# Mutating a nanobody against a GNAT superfamily N-acetyltransferase

The target was a GNAT superfamily N-acetyltransferase from Deinococcales.

Target sequence: MTLLRRASPSDAGLIADLIRRAWAGTVAPESGGHRMTAAKILSRMQRGGGGLILEVAGEPAGSLHWSALEDDPQVWEVMGVGVLPAYRGRDLSARLLGAVEEAARAAGVRELRLAVRRDSTTARLVALYERGGYGLAPQLSYSHANPLTEPPVVLHKPLSQQVKL

Starting nanobody, numbered sequentially along the chain: QVQLQESGGGLVQAGGSLRLSCAASGRTSSLDAMGWFRQAPGKEREFVAAIKLRDGSTNYADSVKGRFTISRDNAKNTVYLQMNSLKPEDTAVYYCAAAYSASVNEDDIYWGQGTQVTVSS

This is the structural model for those sequences.
Amino acid sequence: MTLLRRASPSDAGLIADLIRRAWAGTVAPESGGHRMTAAKILSRMQRGGGGLILEVAGEPAGSLHWSALEDDPQVWEVMGVGVLPAYRGRDLSARLLGAVEEAARAAGVRELRLAVRRDSTTARLVALYERGGYGLAPQLSYSHANPLTEPPVVLHKPLSQQVKL
Amino acid sequence: QVQLQESGGGLVQAGGSLRLSCAASGRTSSLDAMGWFRQAPGKEREFVAAIKLRDGSTNYADSVKGRFTISRDNAKNTVYLQMNSLKPEDTAVYYCAAAYSASVNEDDIYWGQGTQVTVSS
């Protein structure tokens, strides 16, 4: 049985651990994801943000987190999308992304954004997110980008509001 | 992975010059860029300058353009920041920074310990 739940502040350590474990052996060792900390996750979640944890048979299997954009709180930047290796191949990343989209719509958010690294995996990752309804947004910047390197590839998903009657 | 050690900070009069050095050790052969940030008391850390290690291209914050020059010595795994025409507003802790080619965001930056630069009027 899979369960998606909203993270609380006390889950920041769990999310950091899930990121480190999901990145292990699959993401370039230089990525900051291998060094993720509870403090970084908590700081992001507390900036108008949140987190989601996906559990399989009661065991944490994946997560993501987000922050609201400082100058536009109806825009969320989604980060740390990851599923542990043992649970891959079951479309669980798509379930996480669908759940944050539902949470965003319920919160009146008008846009989701995310960033993809520039390396040999870029095209594959872009295609993955495009299947989820994200589109390339070269005019947008990623608020956590660093100026030492080429800016990441930004994708976004505008959210249409559904009026429930 | 990479370790960074700054040197060359100190006290200097306004209008003077100072050169900072940053030596990289550990895993250095796949570094993509190195650079400098600074943090004045009560302010957020801000970008100063960067250099791409493969082609030498540089980038500077507007506040330092024409006064500061970043350069590299790849044989020594060292970058330098030549700071000329120093102003009291340049007073800050200067941090060396490095990133590998797979970097996406600020979490991917490796930081030095920092070196103090104080510019007296």

All structures and binding effects described here were inferred by computation, not measured.

## D107→K

D107→K, in CDR3, was predicted to diminish binding. The aspartate had formed salt bridges with target K40 and R44, and its backbone had hydrogen-bonded to target R35. With lysine, the nanobody could not be placed reliably, probably because a positive charge now faced two basic side chains. The starting sequence remained the working design.

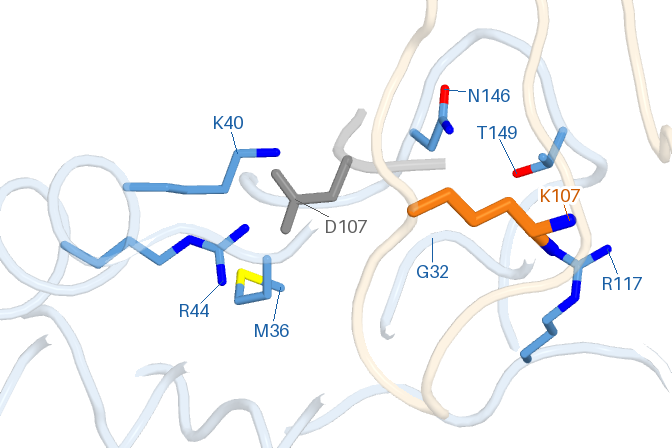
D107→K near target K40 and R44, with the old side chain in gray, the new one in orange and target residues in blue. These views use one predicted model apiece and draw its polar contacts as dashes; a bond that most other predictions lack is treated as absent in the text.

## G35→D

The CDR1 mutant G35→D was inferior by the score and was dropped. Glycine had only grazed target L148, and the mutant gave no dependable binding geometry. A carboxylate beside a leucine would plausibly lose water without gaining a polar partner.

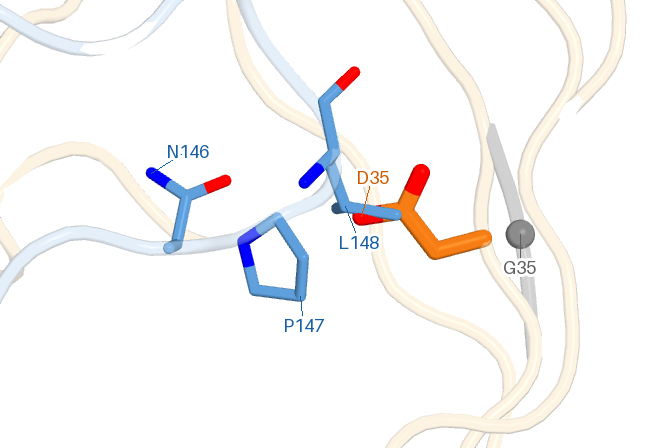
G35→D, laid onto the earlier design's pose, with target N146, P147 and L148.

## G35→S

Predicted affinity decreased with G35→S, so the glycine stayed. Its slight contact with target L148 again gave way to an uncertain complex. Serine is small and neutral, so charge could not account for both results here. The site may have lacked room for a side chain, or needed glycine's backbone freedom.

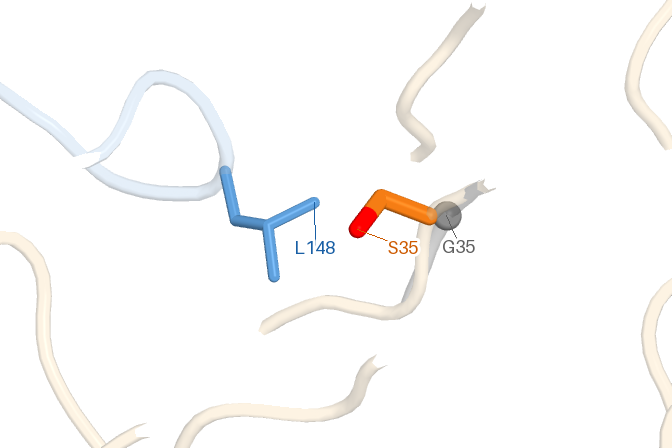
G35→S, laid onto the earlier design's pose, beside target L148.

## A33→L

A33→L, also in CDR1, was predicted to diminish binding and was not kept. Alanine had rested against target L148. A leucine might have extended that hydrophobic contact, but no trustworthy pose emerged. Its branched shape may have fitted poorly, although there were no new contacts from which to judge.

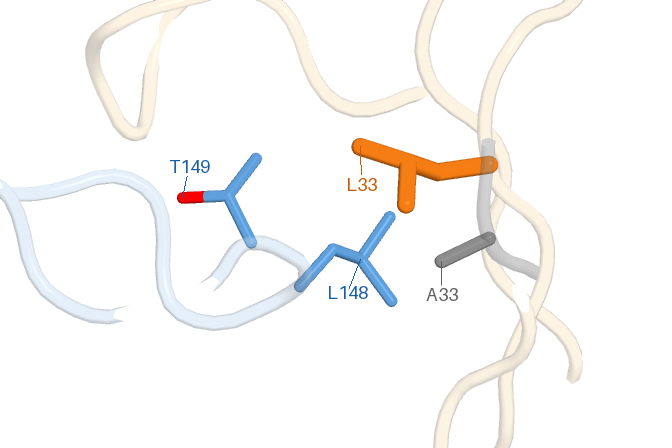
A33→L with target L148 and T149.

## S101→Y

The CDR3 mutant S101→Y was superior by the score and became the working design. Serine had only brushed target R118, whereas tyrosine lay against target A28 and S31, suggesting that the ring reached surface that serine could not.

Other contacts shifted too. Binder Y100 moved from target E30 to R35, while binder V104 and N105 picked up target Y142 and R44, respectively. Binder R27 lost its salt bridge to target E30, and binder K52 left target T149.

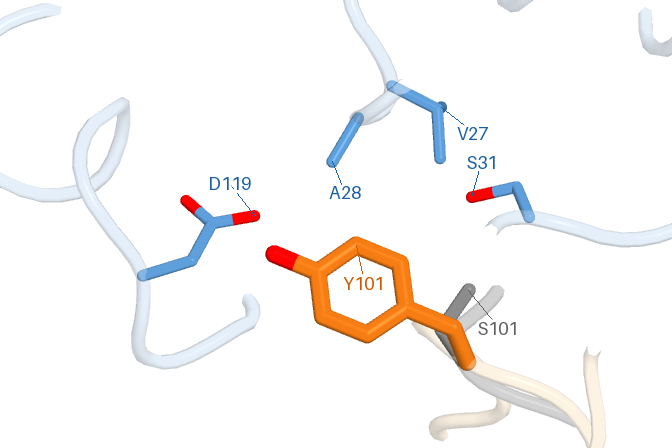
S101→Y, with the old binder laid onto the new pose, near target V27, A28, S31 and D119.

## I109→F

Predicted affinity decreased sharply with I109→F, and the mutation was discarded. This CDR3 isoleucine had nestled against N146 and L148 in a target loop. With phenylalanine the model found no convincing arrangement, perhaps because a broad, rigid ring could not fit the space the aliphatic side chain had filled.

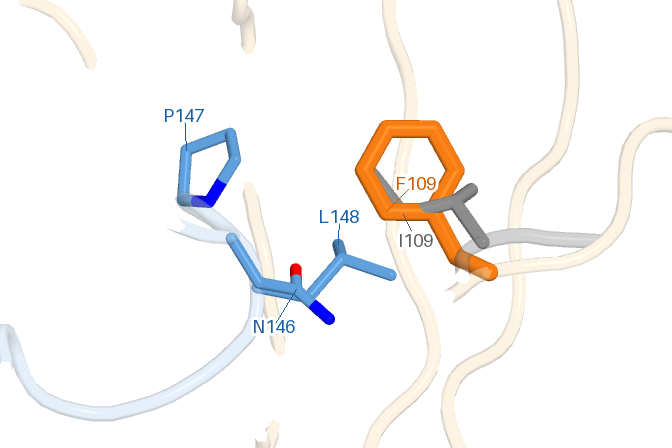
I109→F, laid onto the earlier design's pose, with target N146, P147 and L148.

## Y101→W

Y101→W was inferior to the working design by the score, so tyrosine was retained. Its ring had contacted target A28 and S31, while the tryptophan mutant had no well-defined position on the target. Aromaticity alone seemed insufficient: the indole may have been too large, or the hydroxyl may have mattered.

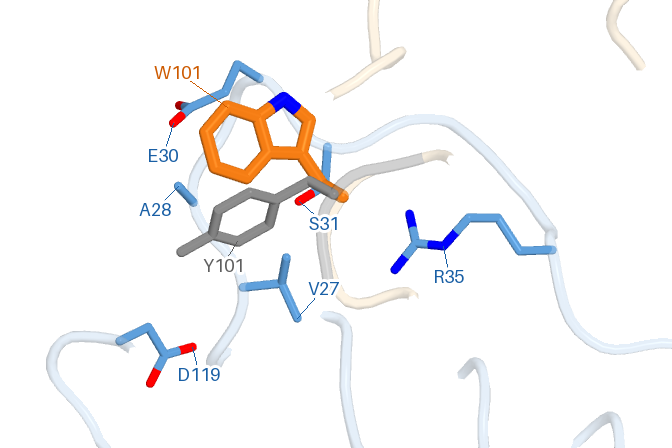
Y101→W, laid onto the earlier design's pose, among target residues including A28, S31 and D119.

## I109→Y

I109→Y was predicted to diminish binding greatly, and isoleucine stayed. A hydroxyl could in principle have paired with target N146, but the original contacts with target N146 and L148 were replaced by no reliable interface. Both aromatics had now fared badly here, which pointed to the ring's size or shape as the likely problem.

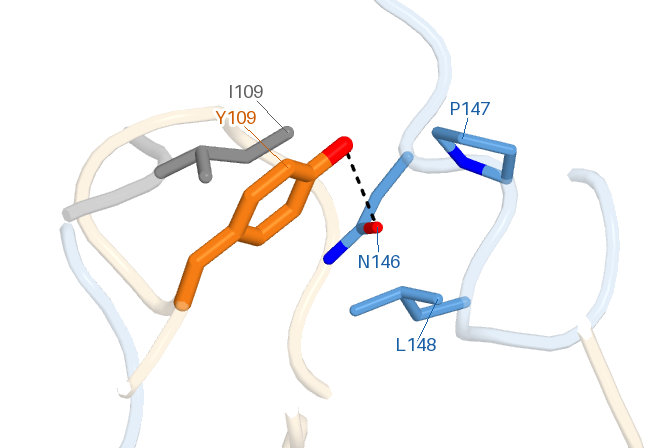
I109→Y beside target N146, P147 and L148.

## Y100→W

With Y100→W in CDR3, predicted affinity decreased and the working design was unchanged. Tyrosine had leaned on target R35. Although tryptophan often stacks well with arginine, this mutant's placement was too uncertain to show such a contact or to explain the loss.

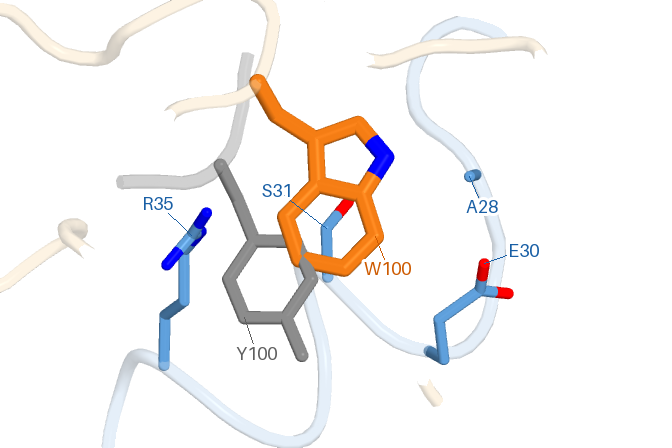
Y100→W with target A28, E30, S31 and R35.

## V104→Y

V104→Y, in CDR3, was predicted to boost binding and joined Y101 in the working design. Valine had touched target R117, Y142 and P152 and made a main-chain hydrogen bond with the backbone of target N146. Tyrosine preserved all of these and also reached target A115. An aromatic ring suits arginine, tyrosine and proline neighbors, and it probably filled this site more completely.

Elsewhere, binder R27 met target E30, and binder D32 and K52 met target T149. Binder Y100 and N105 lost their packing against target R35 and R44, respectively, and binder D108 lost a salt bridge to target K40.

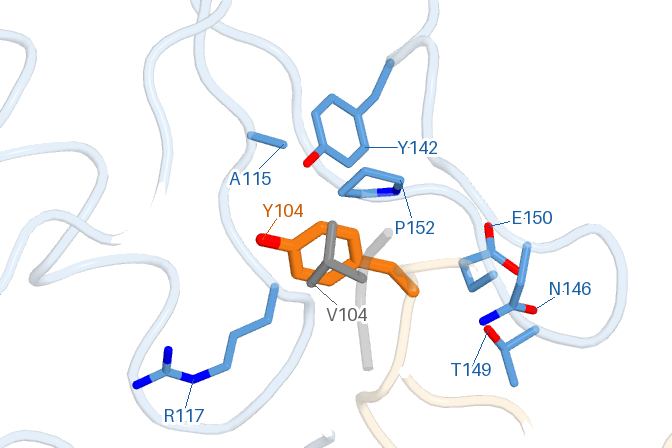
V104→Y among target residues including A115, R117, Y142, N146 and P152.

## Y104→D

Y104→D left predicted affinity about the same and was not adopted. Aspartate gave up target A115 and Y142 but kept target R117, P152 and the backbone bond to N146, adding a hydrogen bond to the backbone of target R118.

Binder S103 gained a backbone hydrogen bond to target N146, and binder D108 touched target S31. Meanwhile binder S30 lost its hydrogen bond to target E30, and binder D32 and K52 left target T149. The new contacts may have roughly offset the losses.

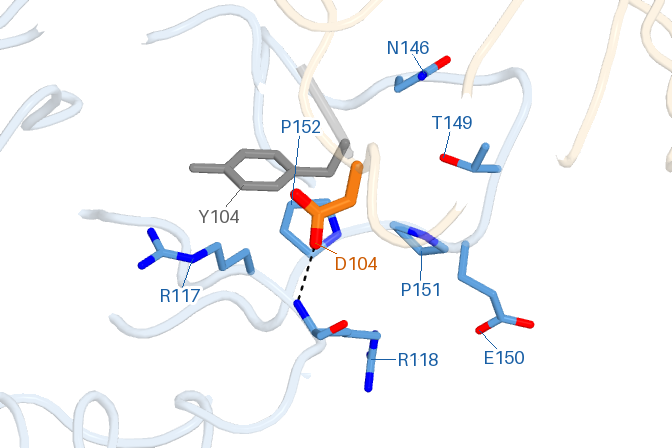
Y104→D with target residues including R117, R118, N146 and P152.

## K52→S/Y110→R

The double mutant K52→S/Y110→R was about level by the score, and neither mutation was carried forward. In CDR2, serine lost the lysine's contact with target T149. In CDR3, arginine still lay against target R35, but it lacked the tyrosine's hydrogen bond and brought like charges together.

Binder D107 and D108 also lost polar contacts, while binder Y101 reached target D119 and binder Y104 hydrogen-bonded to the backbone of target A115. The contacts did not clearly explain the even result, and the two mutations' effects could not be separated.

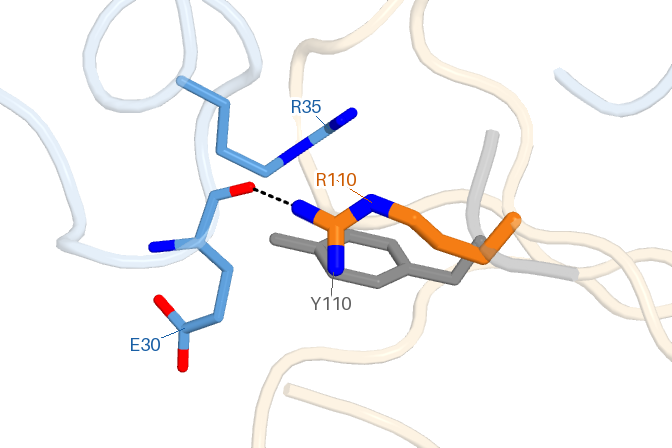
Y110→R beside target E30 and R35.

## N105→D

Predicted affinity increased with N105→D, which entered the working design. This CDR3 asparagine had hydrogen-bonded to target Y142 and, through its backbone, to target N146. Aspartate kept both bonds, settled against that tyrosine and formed a salt bridge with target R44. The two side chains are nearly identical in shape, so the added charge opposite an arginine was the likeliest source of the gain.

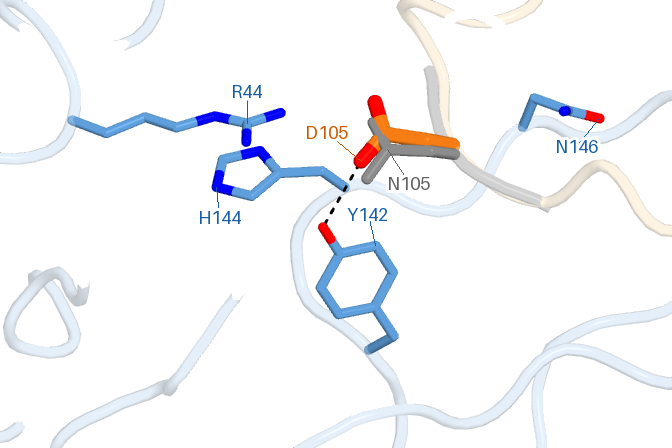
N105→D with target R44, Y142, H144 and N146.

## A50→S

A50→S, in CDR2, made no appreciable difference to predicted binding, and alanine stayed. Its methyl group had sat against target L148, whereas serine only skimmed target P147 and L148. Binder R27 also lost contact with target E30. A small polar residue seemed tolerable at this nonpolar patch but offered no evident benefit.

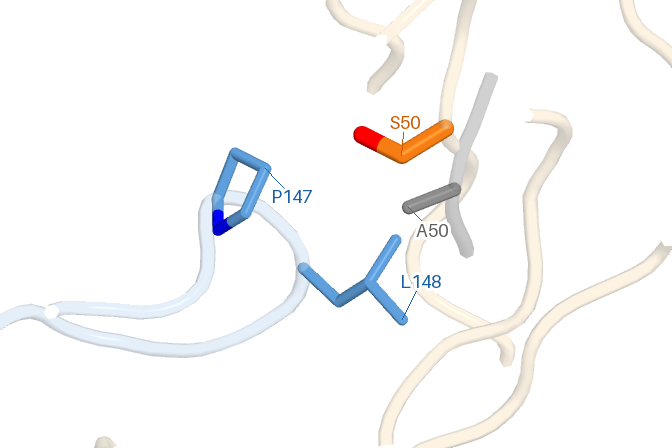
A50→S next to target P147 and L148.

## Y104→D alongside D105

Repeated in the design that now carried D105, Y104→D was far inferior by the score and was rejected. Aspartate kept only the backbone bond to target N146, losing the ring's contacts with target A115, R117, Y142 and P152. A backbone hydrogen bond to target N146 was lost by binder D105 and gained by binder S103, and binder D32 and A102 left target T149 and D119, respectively.

The same mutation had been neutral beside binder N105, so its effect depended on its neighbor. Adjacent aspartates may have repelled each other in an already acidic loop.

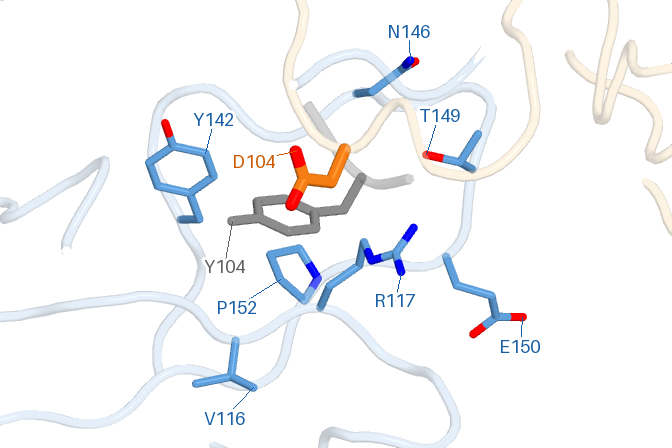
Y104→D among target residues including R117, Y142, N146 and P152.

## D32→E/Y101→R

Predicted affinity was essentially unchanged by D32→E/Y101→R, and the pair was set aside. Glutamate touched target T149 as aspartate had. Binder Y101 had no persistent target contact by this stage, and arginine found none either. A conservative exchange combined with one at a disengaged position plausibly left the interface much as it was.

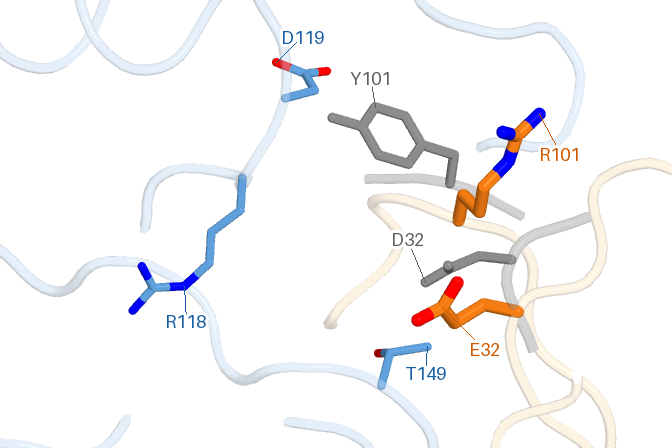
D32→E/Y101→R with target R118, D119 and T149.

## A33→H/A98→Y

Together, A33→H/A98→Y were predicted to boost binding, and both passed into the working design. Histidine preserved the alanine's contact with target L148, extended to T149 and hydrogen-bonded to E150. At binder position 98, tyrosine made only glancing contact with target L148, as alanine had.

New salt bridges linked binder K52 to target E150 and binder E106 to target R44, and binder S30 hydrogen-bonded to the backbone of target E30. Binder R27 left that glutamate, and binder D32 and K52 left target T149. Histidine's polar ring may have suited this site in a way leucine had not, but neither mutation was tested alone, so the gain belonged to the pair.

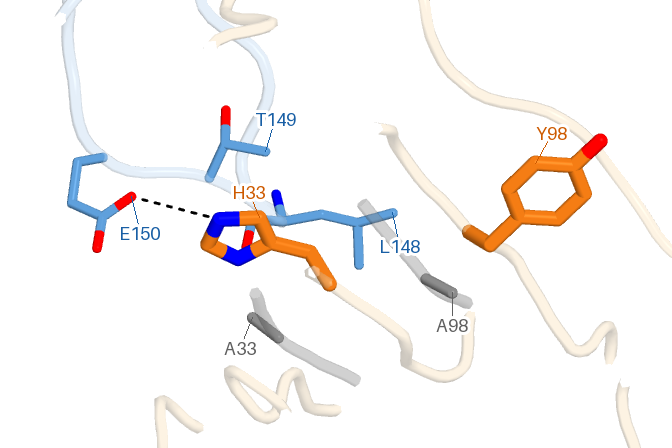
A33→H/A98→Y with target L148, T149 and E150.

## Y104→L

Predicted affinity decreased steeply with Y104→L, so tyrosine remained. Leucine held on to target R117, Y142, P152 and the backbone bond with N146, but missed target H34 and A115, both of which tyrosine now reached.

Binder D105 lost its packing against target Y142, binder E106 its salt bridge to target R44, and binder S30 its hydrogen bond to target E30. Gains that included a salt bridge from binder D107 to target R44 did not compensate. The ring's reach may have helped seat the surrounding loop.

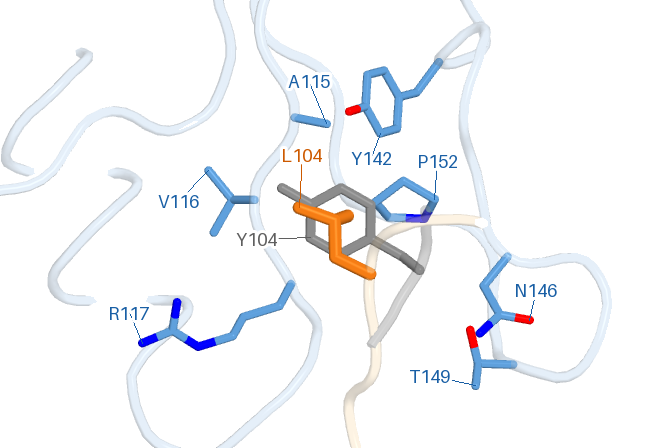
Y104→L among target residues including A115, R117, Y142 and P152.

## The final design and what the target favored

The best design carried A33→H/A98→Y/S101→Y/V104→Y/N105→D. It was far superior to the start by the score, and its interface was modelled with confidence.

Final sequence: QVQLQESGGGLVQAGGSLRLSCAASGRTSSLDHMGWFRQAPGKEREFVAAIKLRDGSTNYADSVKGRFTISRDNAKNTVYLQMNSLKPEDTAVYYCAYAYYASYDEDDIYWGQGTQVTVSS

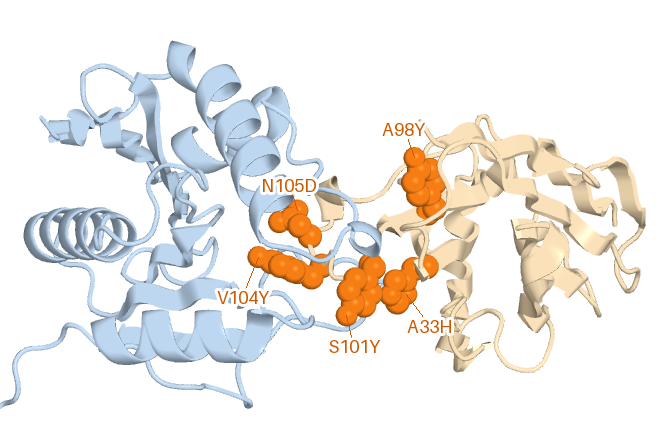
The whole final complex, with the target in pale blue, the binder in pale orange and side chains that differ from the start as orange spheres.

The predictions favored a close, nonpolar fit around target P147 and L148, supplied by binder F37, F47, A50, A99 and I109, with glycine retained at binder position 35. Beside this patch, binder H33 and K52 offered polar partners to target E150, although H33 was supported only in combination with Y98.

In CDR3, they favored tyrosine at 104, spanning target A115, R117, Y142 and P152, and tyrosine over tryptophan at 100 and 101. The binder's following acidic stretch complemented a basic part of the target: D105 and E106 paired with target R44, while D107 and D108 hydrogen-bonded to the target loop from H34 to T37. Main-chain bonds tied binder Y104 and E106 to target N146 and H144.

The predictions argued most strongly against aromatic rings at binder position 109, leucine at 104, and aspartate at 104 once D105 was present. They also disfavored lysine at 107, leucine at 33, and serine or aspartate at 35.